# Fitting a nanobody to a helix-turn-helix regulator

How does a binder cover a greasy surface that has charges all around it? That is the problem at this site on a transcriptional regulator with an XRE-family HTH domain, from Spirochaetales. Its helices present valine, leucine and aromatic side chains beside acidic and basic groups that are costly to bury without a partner.

Target sequence: MQDLEIRNRVAENIRSIRKSKKLTQFQLAEKANLSEGTIKSIELAHSYPEEKTLSQITDALEIDVVKLFMPASDSFKENKENAAKLKSAIASDVRNYVNEVLKEFE

Starting nanobody (VHH): QVQLVESGGGLVQPGGSLRLSCAASGFTLSDFLMIWVRQAPGKGPEWIAYIIDGYKGYRDDSTKGRFTISRDNAKNTLYLQMTSLKPEDTALYYCARAQLSPPPKLYRGPGTQVTVSS

This is the structural model for those sequences.
């Protein structure tokens, strides 16, 4: 999974989730304490959010950051071989994430 | 305010079944990575199963064969169906919401006790 593919996926997911929560780009920017221009640039995949900016956006959207990296649910319908590889990669990444957050259990 | 409340635990004989529930409030359950975690006496916490979007995962083959994670988005509730329970499954079971932000956070409830004893 290449850098450009990741940028496009994050951009698409932010836009889709923002719309599902009935927020304008301006409203998301205000909630995240970011400029509207920043939100527009990210959603157009013209820039990629730094870790802090990503956290601000996910906090404002009230979602887990993992949701921004998940492929669309119907992307698996196009190719069985690619879908199997993607599912395996996702499972490995999520397992690593679970192990990391479990350190904060206590 | 984020709140998670587990229920459905109890005393059961080996081979028995239990269904754990986790009522979530203050957030939309389907927007987060949700995890069932257990902690047996004298041991560290152990994740059992996770669910995110349409993806589910289990700690190992033994868990996958006996436990099923699921959710009901309309009720904002997470479930863990447990079957073929063994004494080593005895633990305090927690529902947890994972959120990665610096620093990483894990929100959990008080837990529900599962005791498997003959």

Every structure and outcome here is computed, and none is measured. Each candidate is made from the best design so far, the incumbent, and compared with it. Numbering runs sequentially along each chain, without an antibody scheme, and residues belong to the nanobody unless marked as the target's.

## The rim of the site

What does Arg59Tyr do in CDR2, where the arginine's backbone hydrogen-bonds to target Arg95?

Result: Predicted affinity is lower, and the nanobody cannot be placed with confidence. Tyrosine could offer the same backbone bond, so that contact does not explain the loss.

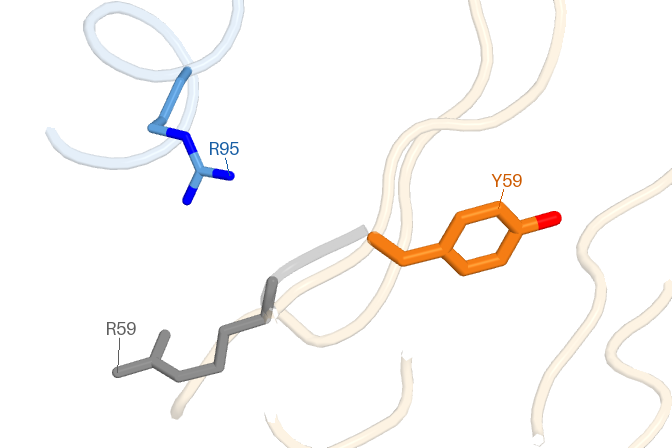
Arg59Tyr overlaid on the incumbent's pose near target Arg95, with the old side chain gray, the new one orange and the target blue. Throughout, dashed lines are the polar contacts of just the one model drawn; the text counts only contacts that most of the models share.

Pro102 in CDR3 only grazes target Glu51 and Ser55. How does Pro102Gln fare?

Result: The substitution is computed to be unfavorable, with no reliable binding geometry. So little contact is at stake that the cause may lie in the loop's own shape.

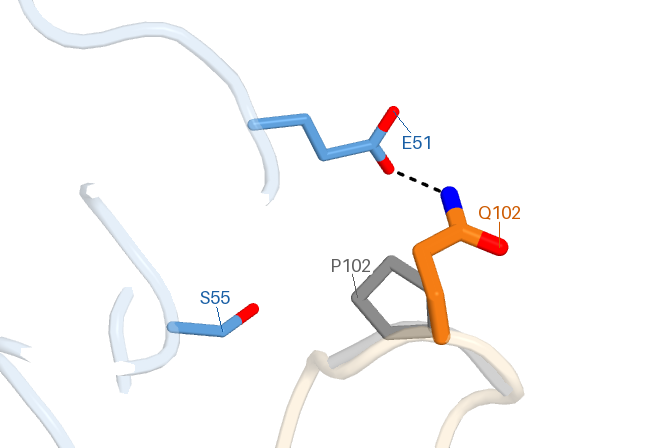
Pro102Gln beside target Glu51 and Ser55.

Ser30 in CDR1 and Tyr58 in CDR2 hydrogen-bond through their backbones to target Lys67 and Arg95, respectively. What comes of adding acids with Ser30Glu/Tyr58Asp?

Result: Predicted affinity is about the same, and the incumbent stays. Both bonds persist, as backbone bonds can, but neither acid forms a salt bridge. Elsewhere, Tyr50 loses contact with target Val98, and Arg59 loses its bond to target Arg95.

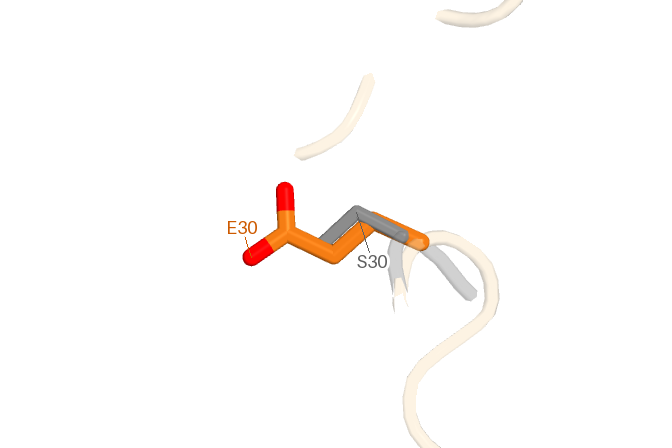
Ser30Glu, with no target residue close enough to draw.

What about Arg59Trp/Ala98Tyr? Arg59 has its backbone bond to target Arg95, while Ala98 in CDR3 rests against target Val101.

Result: The pair is computed to be unfavorable, and its placement is uncertain. A ring may crowd the space that alanine fills, but replacing Arg59 has already been costly alone, so either change could be responsible.

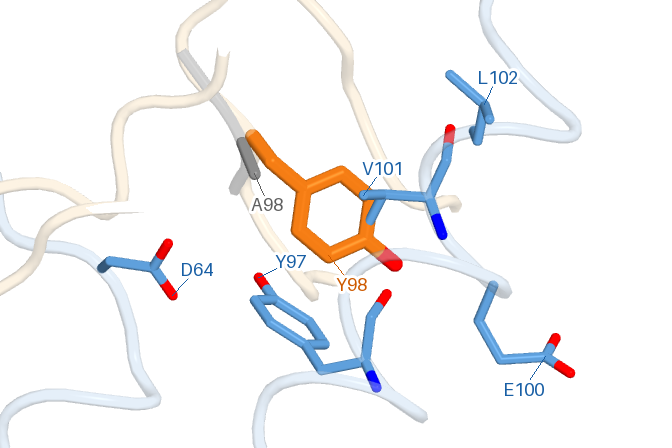
Ala98Tyr overlaid on the incumbent's pose near target Tyr97, Glu100 and Val101.

## Where CDR1 and CDR3 meet the helices

Leu33 in CDR1 touches target Val94 and Tyr97. Leu100 in CDR3 lies against target Val65 and Tyr97, and its backbone hydrogen-bonds to the latter. What follows from Leu33Met/Leu100Tyr?

Result: Predicted affinity is lower, and no dependable pose emerges. Changing both leucines may disturb the packing around target Tyr97, though their effects cannot be separated.

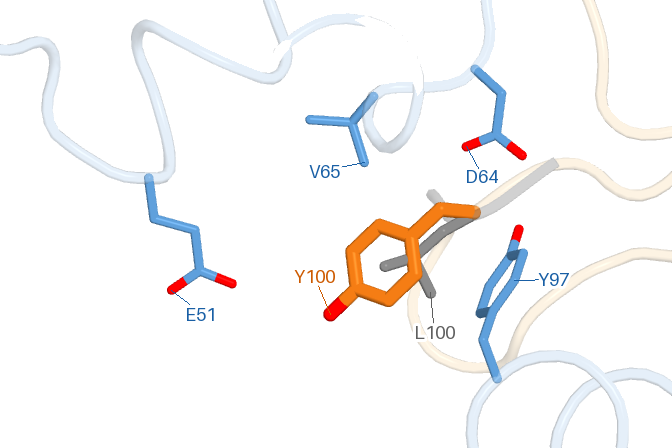
Leu100Tyr among target Glu51, Asp64, Val65 and Tyr97.

Gln99 in CDR3 just brushes target Asp64 and Tyr97. How does Gln99Lys/Leu100Tyr do, changing it along with the leucine on target Val65 and Tyr97?

Result: Predicted affinity is higher, and both substitutions pass into a new incumbent. Lys99 forms a salt bridge with target Asp59. Tyr100 lies against target Glu51, Leu54, Ser55 and Val65, hydrogen-bonding to that glutamate and, through its backbone, to that serine. Ser30 loses its bond to target Lys67.

The loop seems to profit from bringing a positive charge and a hydrogen-bonding ring to an acidic patch. Neither substitution is tested alone, so the credit belongs to the pair.

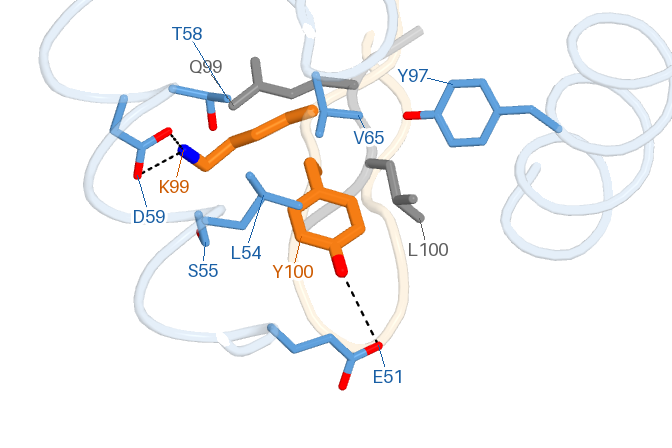
Gln99Lys/Leu100Tyr with target Glu51, Leu54, Ser55, Asp59 and Val65.

## CDR1 and the target's acidic loop

Phe32 lays its ring across target Glu62, Ile63 and Asp64. What is the effect of Phe32Val?

Result: Predicted affinity is far lower, with no trustworthy pose. Valine is hydrophobic too, but it is short and branches next to the backbone, so it probably cannot cover the same stretch.

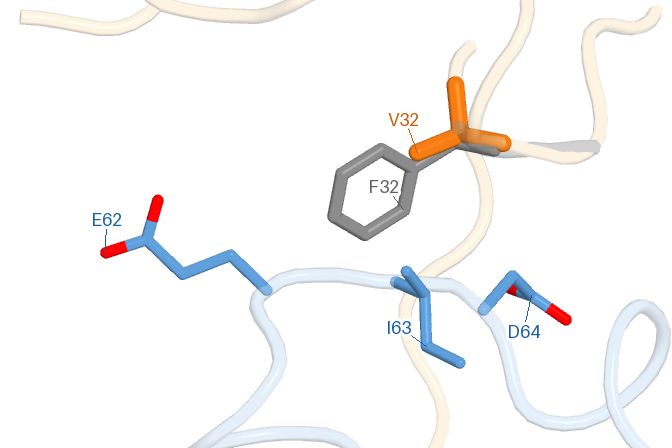
Phe32Val beside target Glu62, Ile63 and Asp64.

And Phe32Tyr, which adds a hydroxyl to the ring on that same loop?

Result: The prediction is essentially unchanged, so Phe32 stays. Tyrosine keeps the packing and adds a hydrogen bond to the backbone of target Glu62. That bond may merely repay the cost of taking the hydroxyl out of water.

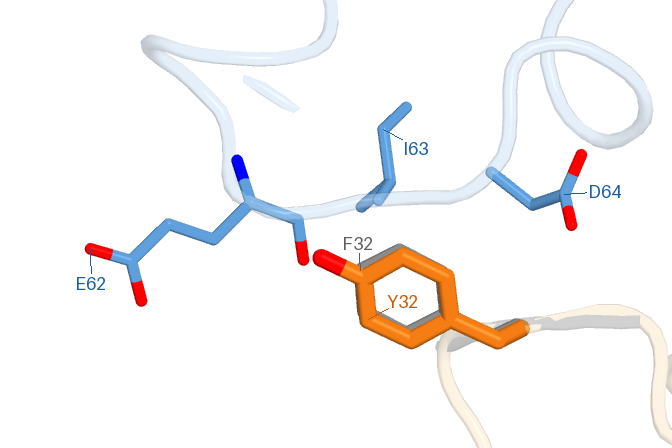
Phe32Tyr beside target Glu62, Ile63 and Asp64.

In the incumbent, Leu33 sits against target Val66, Val94 and Tyr97, with its backbone bonded to target Asp64. What does Leu33Lys do?

Result: It is computed to be strongly unfavorable, and the complex has no well-defined arrangement. Burying a charge among nonpolar side chains is the likely cost, even with an aspartate nearby.

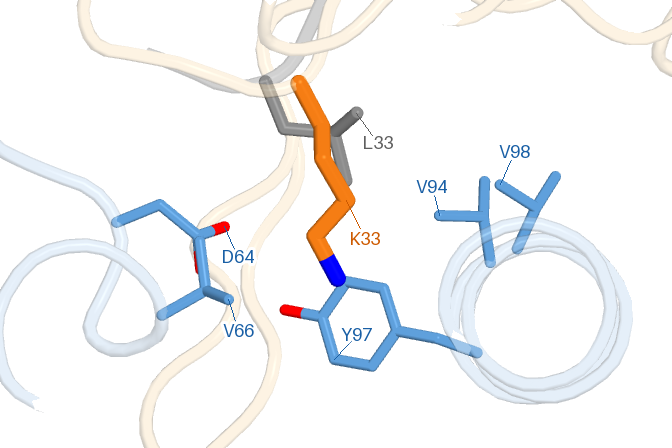
Leu33Lys among target Asp64, Val66, Val94, Tyr97 and Val98.

Phe32 covers target Glu62 through Asp64, and Tyr55 in CDR2 meets target Met70, Phe76 and Ile90. What happens with Phe32Ile/Tyr55Val?

Result: Predicted affinity is much lower, and the new contacts cannot be read reliably. Trading two broad rings for smaller branched side chains plausibly thins the packing at both patches, in unknown proportions.

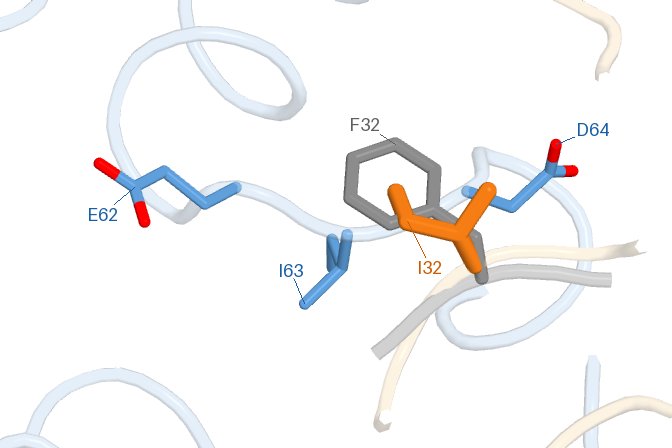
Phe32Ile beside target Glu62, Ile63 and Asp64.

How does Leu33His suit the leucine's place against target Val66, Val94 and Tyr97?

Result: Histidine is computed to be highly unfavorable and yields no convincing pose. Its flat, polar ring probably matches this greasy surface poorly in both shape and chemistry.

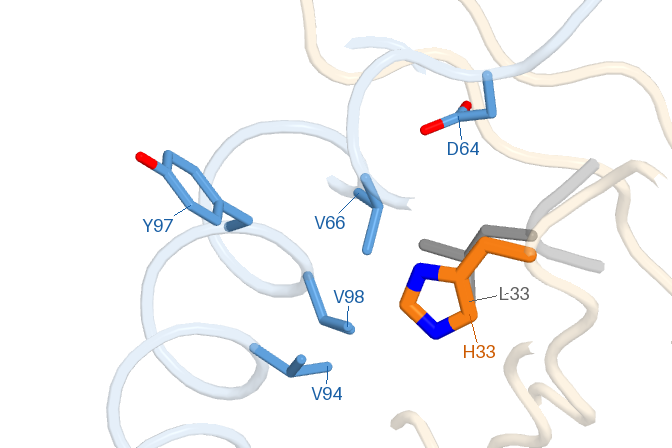
Leu33His among target Asp64, Val66, Val94, Tyr97 and Val98.

What if Phe32Leu replaces the ring on target Glu62, Ile63 and Asp64 with a side chain that branches farther out than valine?

Result: Predicted affinity is lower. Leu32 still touches target Ile63 and Asp64 but no longer reaches target Glu62, suggesting that the ring's breadth matters. Leu33 trades its backbone bond to target Asp64 for simple packing and leaves target Val94, while Tyr55 gains contact with target Lys87.

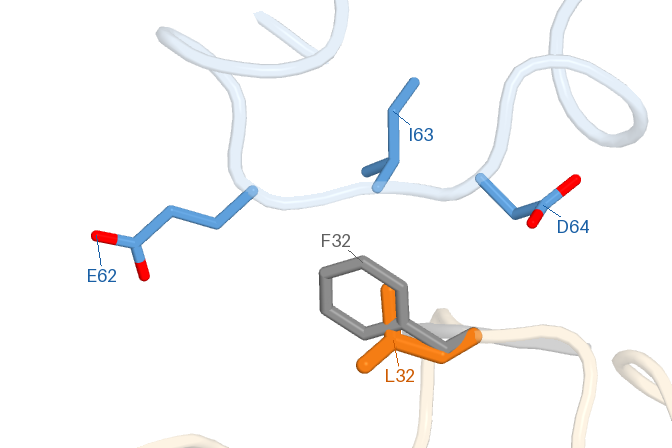
Phe32Leu beside target Glu62, Ile63 and Asp64.

## Across the CDR1 and CDR3 surface

Pro102 now makes only glancing contact with target Glu51. What does Pro102Asn change?

Result: Predicted affinity holds about level, and proline is retained. Asparagine hardly reaches target Glu51 either, although framework Gln39 gains a hydrogen bond to target Glu106. The contacts do not explain why asparagine is tolerated when glutamine, in the starting design, is not.

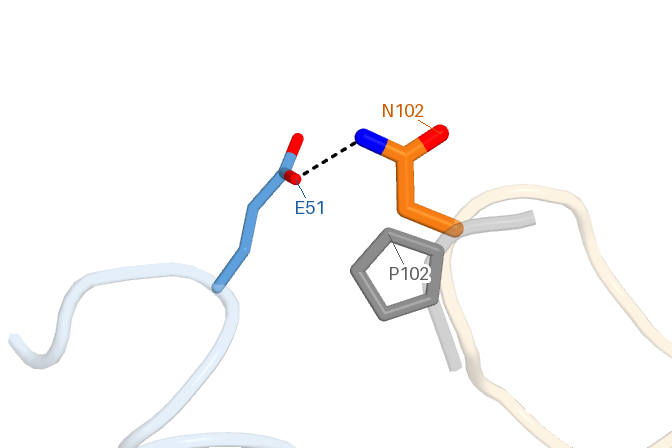
Pro102Asn near target Glu51.

How does Leu33Ile compare, placing an isomer where leucine meets target Val66, Val94 and Tyr97?

Result: It is computed to be roughly neutral and is not carried forward. Ile33 keeps the backbone bond and rests on target Asp64, Val66 and Tyr97, losing target Val94. Ser30 regains its bond to target Lys67, and Ile52 picks up target Met70. A branched hydrocarbon of this size appears sufficient here.

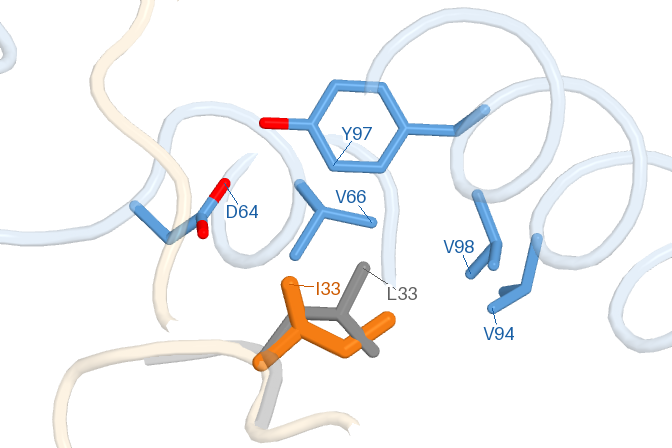
Leu33Ile among target Asp64, Val66, Val94, Tyr97 and Val98.

Phe32 touches two acids, target Glu62 and Asp64, and the isoleucine between them. What does a positive charge do there in Phe32Arg?

Result: Predicted affinity is lower, with no settled pose to show a salt bridge. A flexible, charged side chain seems a poor substitute for a ring's packing, even beside acids.

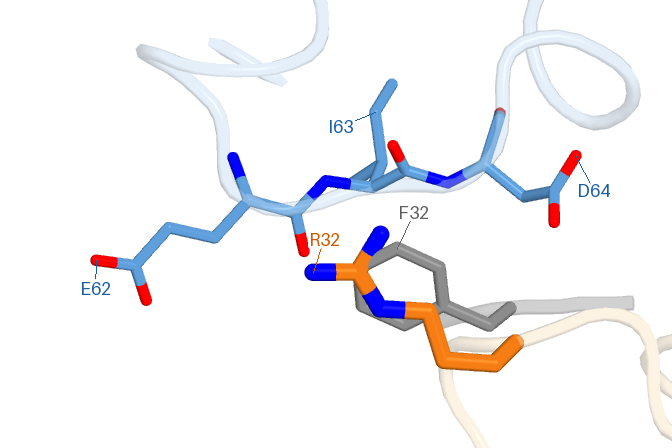
Phe32Arg beside target Glu62, Ile63 and Asp64.

Pro104 in CDR3 touches target Val101 on the C-terminal helix. What comes of Pro104Leu?

Result: Predicted affinity is far higher, and this candidate becomes the incumbent. Leu104 spans target Tyr97, Glu100 and Val101. Nearby, Leu33 shifts from target Val94 to target Val98, Ile35 gains target Val101, and Ala98 loses contact with target Tyr97. Leucine's longer reach probably covers the helix more fully, and removing proline's constraint may also help the loop settle.

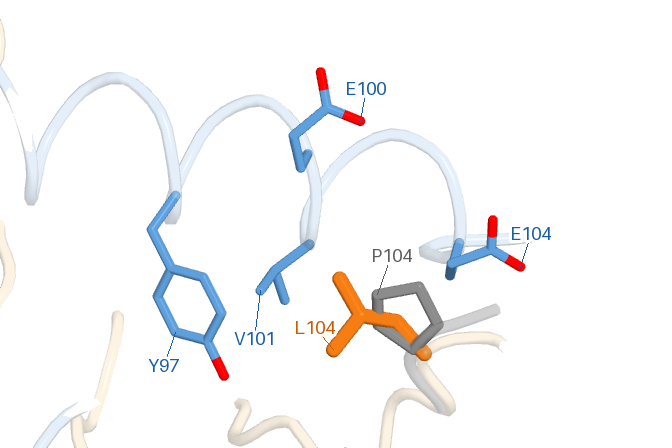
Pro104Leu with target Tyr97, Glu100, Val101 and Glu104.

## What this target wants

The best design is Gln99Lys/Leu100Tyr/Pro104Leu. Its predicted affinity is far higher than the starting nanobody's, though confidence in the modelled interface is only moderate.

Final sequence: QVQLVESGGGLVQPGGSLRLSCAASGFTLSDFLMIWVRQAPGKGPEWIAYIIDGYKGYRDDSTKGRFTISRDNAKNTLYLQMTSLKPEDTALYYCARAKYSPPLKLYRGPGTQVTVSS

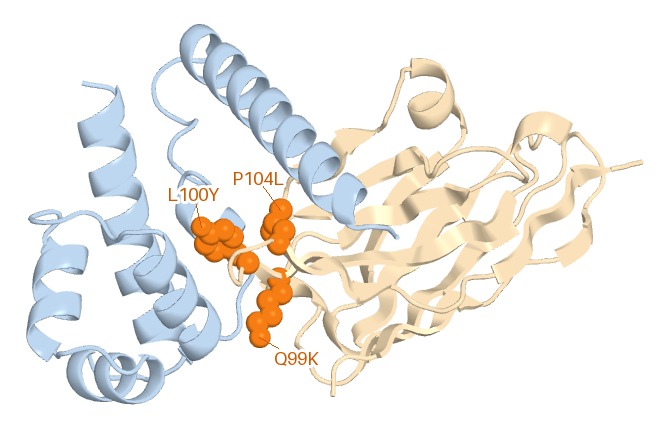
The whole final complex, with the target pale blue, the nanobody pale orange and side chains that differ from the start as orange spheres.

The predictions favor broad hydrophobic cover of the target's C-terminal helix. Leu33, Ile35, Ala98, Leu104 and Leu106 surround target Tyr97, Val98 and Val101, with leucine at 104 giving the clearest single gain. Framework Val37, Pro45, Trp47 and Tyr94 extend the cover over target Leu102 and Phe105, while Asp31 and Asp53 form salt bridges with target Lys21 and Lys67. These framework and salt-bridge positions are not tested by substitution.

In CDR1, the predictions prefer phenylalanine or tyrosine at 32 and leucine or isoleucine at 33. In CDR3 they favor Lys99 and Tyr100 together, although only the tyrosine remains among the final model's main contacts, against target Glu51, Ser55 and Val65.

They disfavor aliphatic side chains or arginine at 32, lysine or histidine at 33, and aromatic replacements for Arg59. On this surface, a nearby opposite charge is not enough reason to give up a well-fitted hydrophobic side chain.